Interviewer: What is the target, and where does the binder sit?

Designer: It is a PqqD family protein from Bacillales, possibly a single domain of it. The binder, a nanobody, is modelled against strands, helices and a connecting loop that mix acidic and hydrophobic side chains. All structures and substitution effects here are predicted, not measured.

Interviewer: The target sequence is: MKPSRDVFVQYRVINGIKYIMKNYKVFQLDEIGEMIWDSLDGETTLQQIAEKVANTYDVDVETVHNDVEVYIQELLEKKLIEVE

The starting nanobody, numbered sequentially rather than by an antibody scheme, is: EVQLVESGGGVVQPGRSLRLSCAASGFIFAGRIMHWVRQAPGKGLEWIGNILNGENINYNPSLKSLVTISRDDSTNTLYLQMNSLRAEDTAIYYCARPKIAGPLFDLDSDYWGKGTLVTVSS

Computed backbone of the complex, before any changes:
């Protein structure tokens, strides 16, 4: 699975806070959310994203993998990303 | 396993202050937005506020003057300071971690603690 950002989602930084926006809905990105969002280029797998987050926070990848998977699924449900 | 455990509730007199804690485990606490939510007896859920970090804190406008949210990432603990408590503040108080960072004014959370009861009574 190699998810990619939806082309209609806008990215904004307002007062140092990062947001994604679609259809008048605004979603604030936390630090893990930003890291995941930046990796959604259609070429990076969920496992690779999980490894990146795990390395950044120095935690076990199995703990992170579930968090990343749930995050990606929620982005899919809100139609903020696409998968092949 | 994600766990959120609230504590610090109890019976307090009107006008007093109370600090609630939420101990988090099973996820990367430092990187996640956390929420406080309450439910008064027989009422729906009321969003209190959220915190990303010490500089990014958002409050329900109706409660902003009464509450302060803080966090300590070194102990994986979220705090809610409540001041000048009133009988209407009697509720079960929950901390929550959302699946994603949702819209600023729309709480959509999949991980909740069991809650801690605060009773404001003379």
């Amino acid at each position: 699975m190699k998810p990619s950002r939806d082309v209609f989602v806008q990215y904004r930084v307002i007062n140092g806070i990062k947001y994604i926006m679609k259809n008048y809905k605004v979603f604030q990105l936390d630090e893990i959310g930003e890291m995941i969002w930046d990796s959604l280029d259609g070429e990076t797998t969920l496992q690779q994203i999980a490894e990146k987050v795990a390395n950044t926070y120095d935690v076990d990848v199995e703990t992170v993998h579930n968090d990343v998977e749930v995050y990606i699924q929620e982005l899919l449900e809100k139609k903020l990303i696409e998968v092949e | 396993e994600v766990q959120l455990v609230e504590s610090g509730g109890g019976v307090v007199q009107p006008g007093r202050s109370l600090r609630l804690s939420c101990a988090a485990s099973g996820f990367i606490f430092a990187g996640r937005i956390m929420h406080w939510v309450r439910q008064a007896p027989g009422k729906g859920l009321e969003w209190i506020g959220n915190i990303l970090n010490g500089e990014n804190i958002n409050y329900n406008p109706s409660l902003k003057s009464l509450v302060t949210i803080s966090r300590d990432d070194s102990t994986n603990t979220l705090y809610l300071q409540m001041n000048s408590l009133r009988a209407e503040d009697t509720a079960i108080y929950y901390c929550a971690r959302p699946k994603i960072a949702g819209p600023l004014f729309d709480l959509d959370s999949d991980y909740w603690g069991k809650g801690t009861l605060v009773t404001v009574s003379s």

How do they meet?

Designer: CDR1 lies against target Asp30, Ile32 and Tyr57, while binder Arg32 and Arg97 form salt bridges with target Asp67. CDR2 touches target Ile17 and Asp30, and CDR3 reaches from the strand carrying target Phe27 to the helix carrying Glu74.

Interviewer: Call the best design so far the template. How does the first candidate, p.Ala101Pro in CDR3, compare?

Designer: It comes out about level in the prediction, so alanine stays. Proline trades packing against target Leu29 for Gln28, and binder Leu52 picks up target Glu31. The stiffer residue apparently shifts contacts without a net benefit.

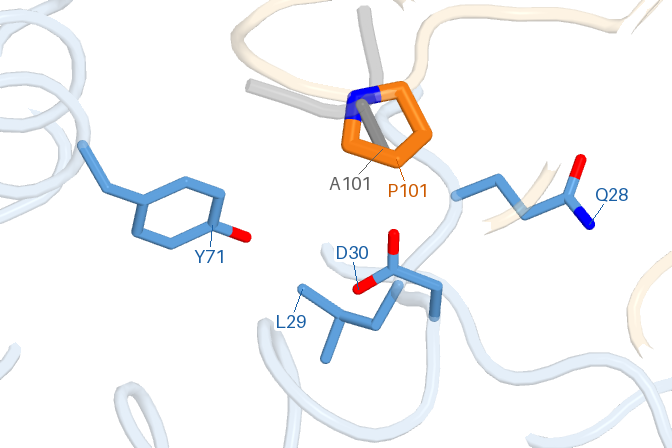
Close-up of p.Ala101Pro, with the old side chain gray, the new one orange, and target Gln28, Leu29, Asp30 and Tyr71 blue. Dashes in these pictures mark polar contacts in a single prediction; only those that persist from model to model count as bonds in the text.

Interviewer: What about p.Ile33His in CDR1?

Designer: That substitution is computed to be unfavorable. Isoleucine rests against target Asp30 and hydrogen-bonds to it through the backbone. With histidine there is no reliable placement to inspect, though a flat, polar ring may disturb that arrangement.

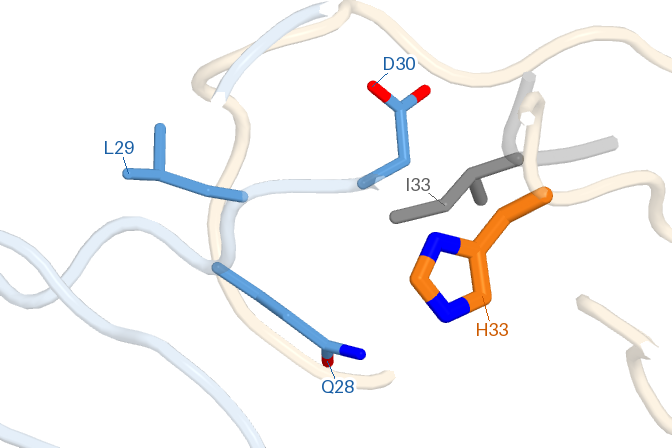
The p.Ile33His substitution beside target Gln28, Leu29 and Asp30.

Interviewer: And p.Ile28Leu, in the same loop?

Designer: It comes out ahead in the prediction and becomes the template. Leucine keeps the hydrophobic contacts with target Ile32, Tyr57 and Val64, gives up Val59, and adds a backbone hydrogen bond to Asp67. Moving the side chain's branch outward may let the loop settle better.

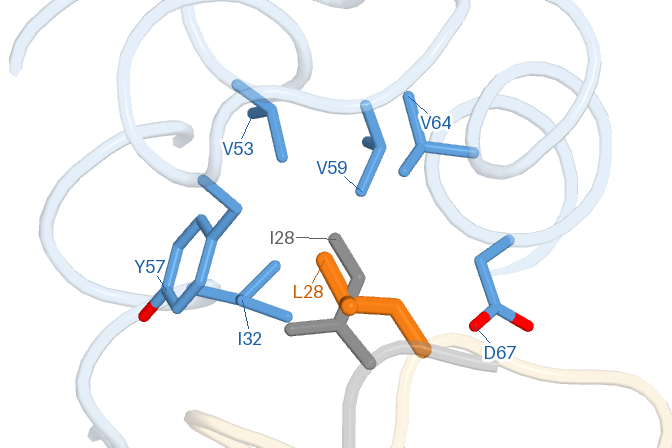
The p.Ile28Leu substitution among target Ile32, Tyr57, Val59, Val64 and Asp67.

Interviewer: How does p.Gly31Asn in CDR1 fare?

Designer: It falls far behind in the prediction. Glycine's backbone hydrogen-bonds to the backbone of target Glu31 and Ile32, whereas the asparagine candidate cannot be placed with confidence. Such a close approach probably leaves little room for a side chain.

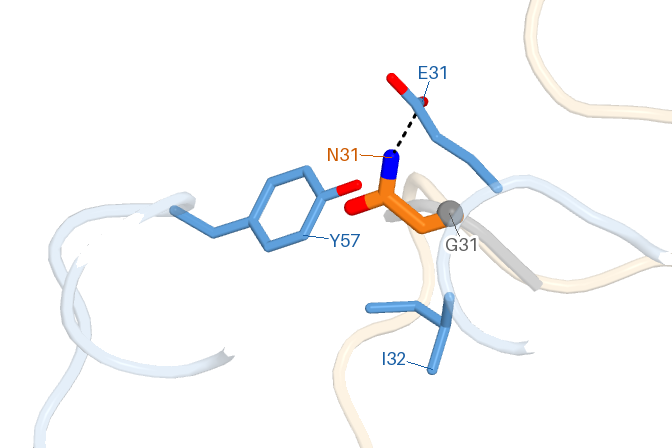
Target Glu31, Ile32 and Tyr57 around p.Gly31Asn.

Interviewer: What does p.Ile100Gly do in CDR3?

Designer: It is computed to be strongly favorable and joins Leu28 in the template. Isoleucine contacts target Phe27, Tyr71, Glu74, Leu75 and Lys78, while glycine only grazes Tyr71 and Glu74. Binder Ala101 gains packing against target Tyr71, although some packing elsewhere disappears. Contacts alone don't explain the gain; perhaps glycine relieves crowding or permits a better turn.

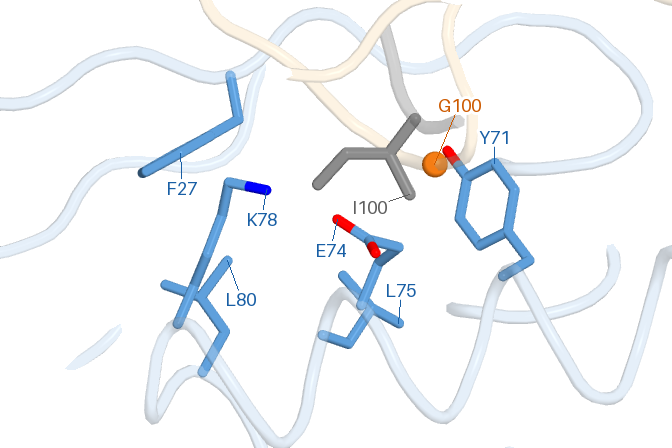
The p.Ile100Gly substitution with target Phe27, Tyr71, Glu74, Leu75 and Lys78.

Interviewer: Back in CDR1, what about p.Gly31Asp?

Designer: The prediction puts it far behind. The complex becomes uncertain, so glycine's backbone bonds to target Glu31 and Ile32 are no longer assured. Since neutral asparagine also loses, space or backbone shape seems a likelier cause than charge alone.

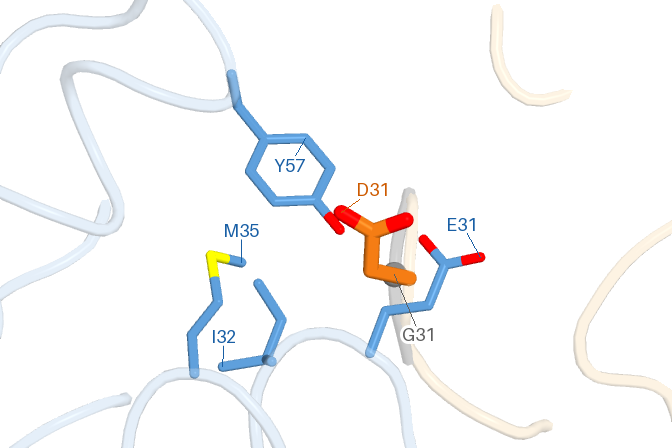
The p.Gly31Asp variant laid onto the earlier design's pose, with target Glu31, Ile32, Met35 and Tyr57.

Interviewer: And p.Tyr111Phe, at the end of CDR3?

Designer: It is computed to be strongly unfavorable. Tyrosine only brushes target Val70, and phenylalanine has no consistent contact with the target. Those contacts don't explain why removing a hydroxyl costs so much.

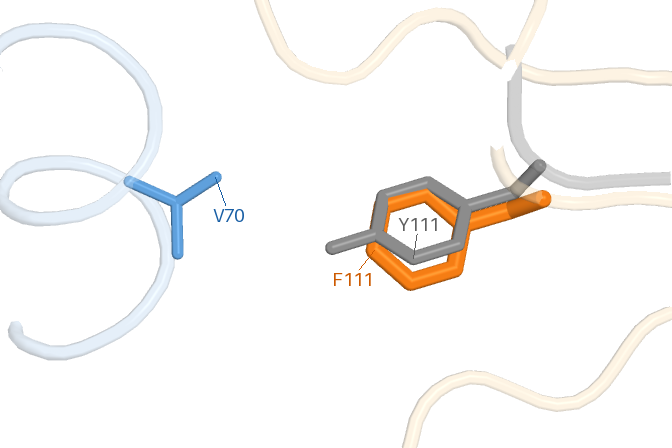
The p.Tyr111Phe substitution near target Val70.

Interviewer: What happens with p.Gly102Tyr in CDR3?

Designer: This candidate comes out far behind in the prediction. The bond between its backbone and that of target Gln28 survives, and the ring packs against that residue. Binder Ala101 and Leu104 even gain contacts with target Phe27 and Val26, respectively. The cost may instead lie in a backbone shape that suits glycine.

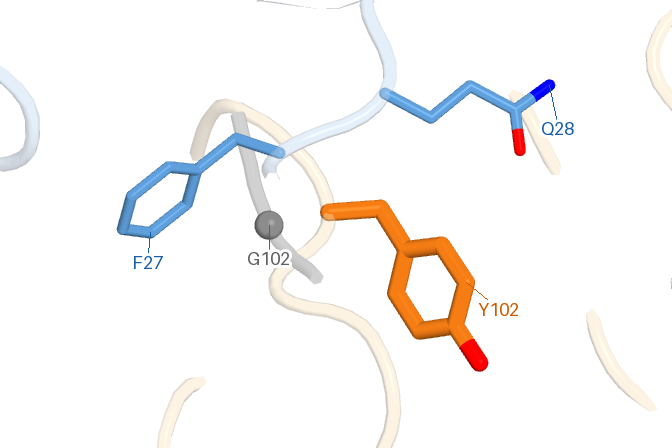
Target Phe27 and Gln28 beside p.Gly102Tyr.

Interviewer: How about p.Gly100Val?

Designer: Valine is computed to be highly unfavorable. Where glycine makes little contact, it packs against target Glu74 and Lys78 and bonds to Glu74 through its backbone. Despite other gains, binder Arg32 and Arg97 lose their salt bridges to target Asp67, and binder Ala101 leaves target Tyr71. A branched side chain here seems to shift the wider interface.

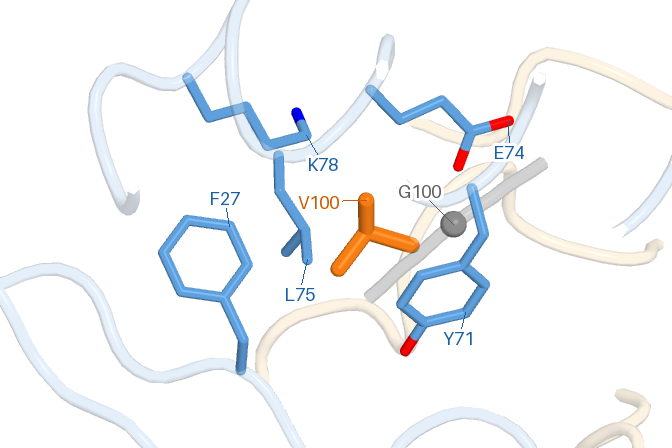
The p.Gly100Val substitution with target Tyr71, Glu74 and Lys78.

Interviewer: And p.Leu28Phe in CDR1?

Designer: It comes out behind in the prediction, so leucine stays. Phenylalanine retains target Tyr57 and Val64 and adds Val59. Isoleucine also reaches Val59 and also trails leucine, suggesting that shape matters more than reach in this hydrophobic patch.

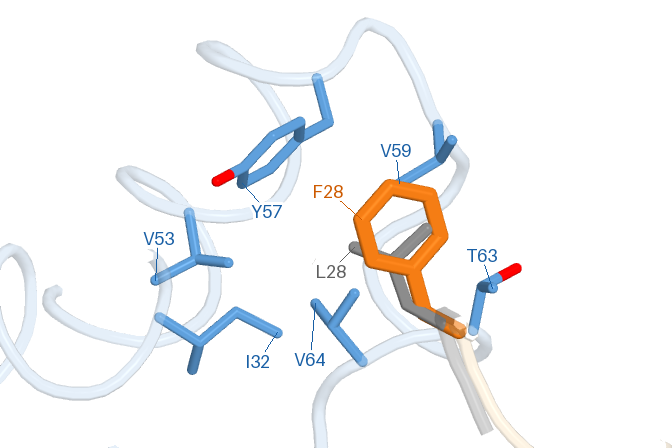
Target Tyr57, Val59 and Val64 around p.Leu28Phe.

Interviewer: What does p.Ala101Pro do on the current template?

Designer: It comes out far ahead in the prediction and is carried forward. Alanine packs against and hydrogen-bonds to target Tyr71. Proline nestles against target Phe27, Tyr71 and Leu75, with its backbone bonding to Lys78. Binder Asp108 gains a salt bridge to that lysine, and binder Ile33 and Leu104 add packing.

The same substitution is neutral in the starting design, so context matters. Neighboring Gly100 plausibly lets the nonpolar ring reach this patch, although the template also differs at position 28.

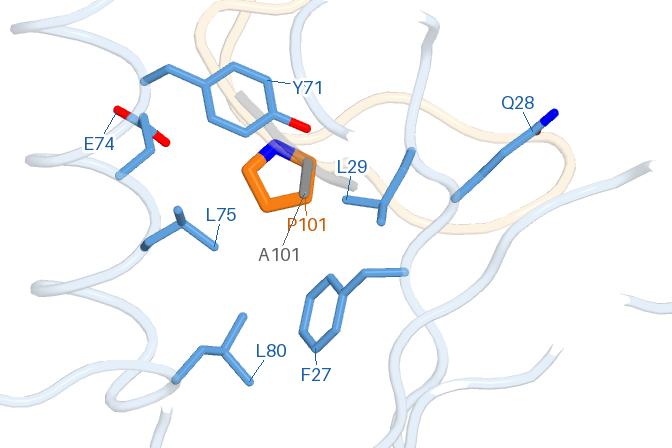
The p.Ala101Pro substitution among target Phe27, Tyr71 and Leu75.

Interviewer: What about p.Leu104Phe, further along CDR3?

Designer: The computed effect is strongly unfavorable. Leucine lies against target Tyr19, Val26 and Gln28, but phenylalanine finds no lasting contact. Binder Asp108 and Ser109 also lose their links to target Lys78 and Glu74. The larger, flatter side chain may fit this strand surface poorly.

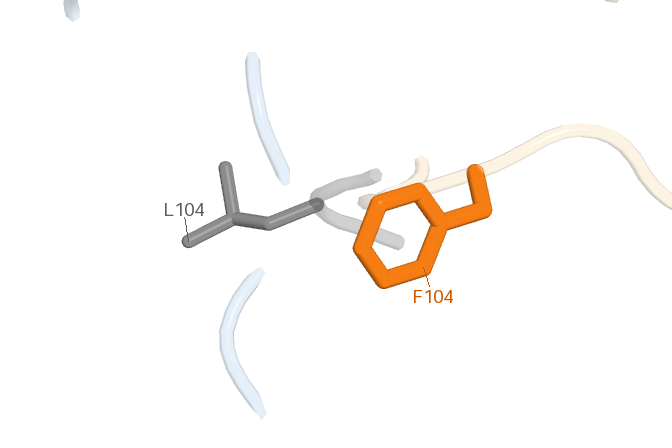
Close-up of p.Leu104Phe, with the old binder laid onto the new pose.

Interviewer: And p.Pro101Tyr?

Designer: It lands far behind in the prediction. Proline's fit against target Phe27, Tyr71 and Leu75 gives way to an uncertain complex. Tyrosine adds bulk and removes the backbone constraint, and either could be responsible.

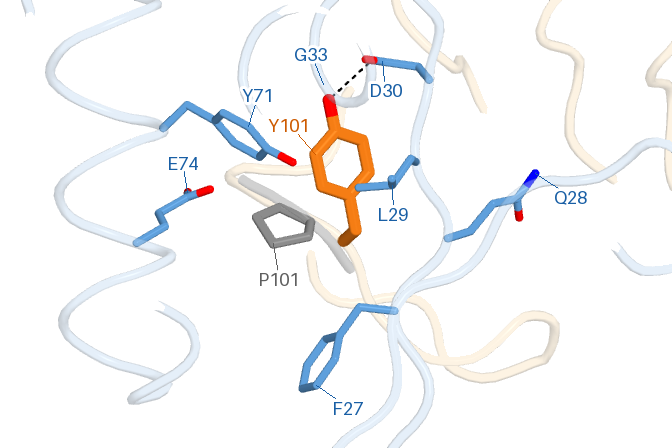
Target Phe27, Gln28, Tyr71 and Glu74 around p.Pro101Tyr.

Interviewer: How does p.Gly102His compare?

Designer: Histidine is computed to be very unfavorable. The backbone bond to target Gln28 persists, but binder Leu104 loses its packing against that residue. With tyrosine losing too, I infer that this position needs glycine's small size or flexibility, though both replacements are bulky rings.

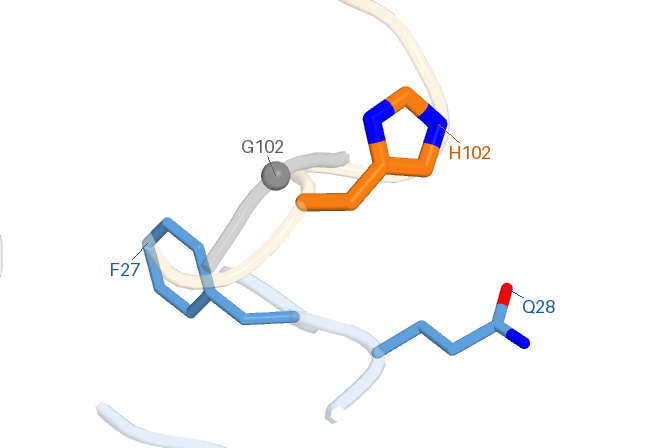
The p.Gly102His substitution beside target Phe27 and Gln28.

Interviewer: What about p.Phe27Arg, in the binder's CDR1?

Designer: That candidate trails far behind in the prediction. Phenylalanine only skims target Thr63 and Asp67, while arginine forms a salt bridge with Asp67. However, binder Leu28, Ile33 and Asp108 lose target Tyr57, Gln28 and Lys78, respectively. Another positive charge may add little at an aspartate already paired with arginines.

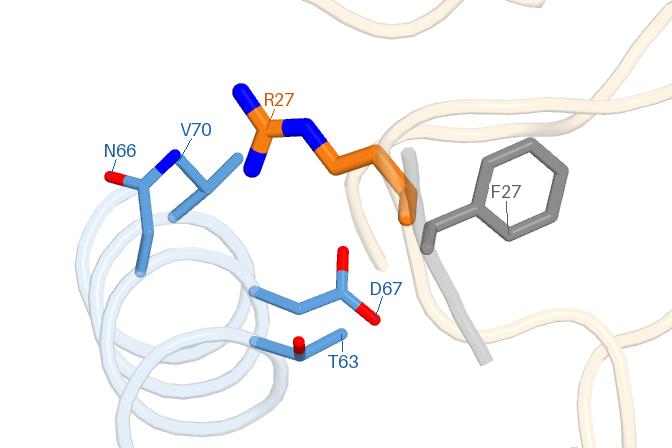
The p.Phe27Arg substitution with target Thr63, Asn66, Asp67 and Val70.

Interviewer: And p.Arg32Phe, in the same loop?

Designer: It is computed to be unfavorable by a wide margin. Arginine bridges target Asp30 and Asp67. Phenylalanine packs against target Ile32 and Asp67 but cannot balance the acidic charges, which probably explains much of the loss. Several CDR3 contacts disappear too.

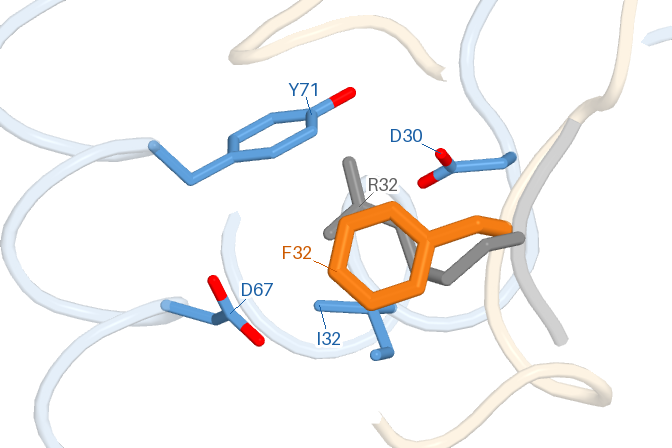
Target Asp30, Ile32, Asp67 and Tyr71 around p.Arg32Phe.

Interviewer: What does p.Leu52Lys do in CDR2?

Designer: Lysine comes out behind in the prediction. Leucine rests against target Asp30 and Glu31; lysine keeps Asp30, bonds to the backbone of target Leu29 and pairs with Glu34. Yet CDR3 loses contacts with target Val26, Glu74 and Lys78, which may outweigh the local charge match.

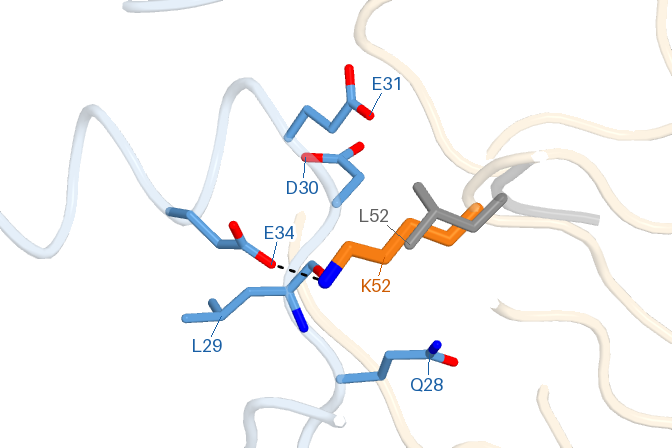
The p.Leu52Lys substitution with target Leu29, Asp30, Glu31 and Glu34.

Interviewer: How about p.Gly100Ile?

Designer: Restoring isoleucine is computed to be strongly unfavorable. Glycine sits lightly by target Tyr71 and Glu74, while this candidate has no dependable placement. As with valine, branching close to the backbone may obstruct the loop's preferred shape.

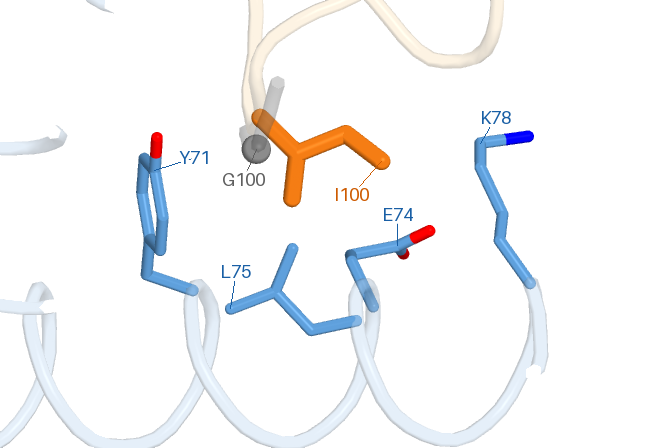
Target Tyr71, Glu74, Leu75 and Lys78 around p.Gly100Ile.

Interviewer: Which design is best overall?

Designer: The one carrying p.Ile28Leu, p.Ile100Gly and p.Ala101Pro. It comes out far ahead of the start in the prediction, with a confidently modelled interface.

Its sequence is: EVQLVESGGGVVQPGRSLRLSCAASGFLFAGRIMHWVRQAPGKGLEWIGNILNGENINYNPSLKSLVTISRDDSTNTLYLQMNSLRAEDTAIYYCARPKGPGPLFDLDSDYWGKGTLVTVSS

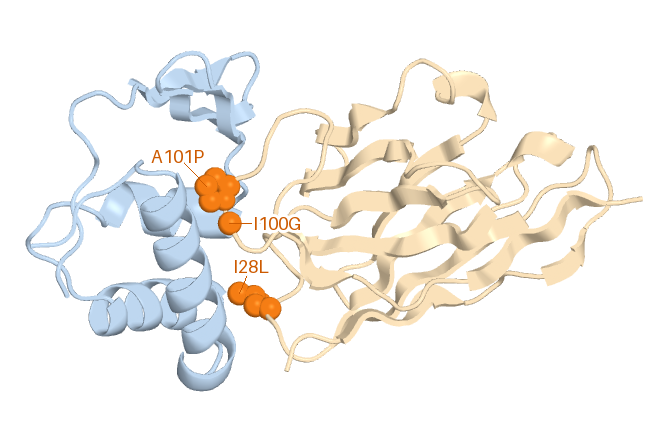
The whole final complex, with the target pale blue, the binder pale orange and side chains that differ from the start as orange spheres.

Interviewer: So what does this target want from a binder?

Designer: The predictions favor close backbone pairing, with binder Gly31 against target Glu31 and Ile32, and binder Gly102 against target Gln28. They favor moderately sized nonpolar side chains: Leu28 on target Tyr57 and Val64, Ile33 and Leu52 by target Asp30, and Leu104 on the target's strands. Binder Pro101, preceded by Gly100, suits the patch of target Phe27, Tyr71 and Leu75.

The favored design also matches charges, with binder Arg32 at target Asp30 and Asp67, binder Arg97 at that same Asp67, and binder Asp108 at target Lys78.

In the binder, the predictions argue against replacing those glycines, putting aromatic rings at 28, 32, 33, 101 or 104, adding positive charge at 27 or 52, or removing Tyr111's hydroxyl. A new local contact can come with losses elsewhere, so judge each substitution across the whole modelled interface.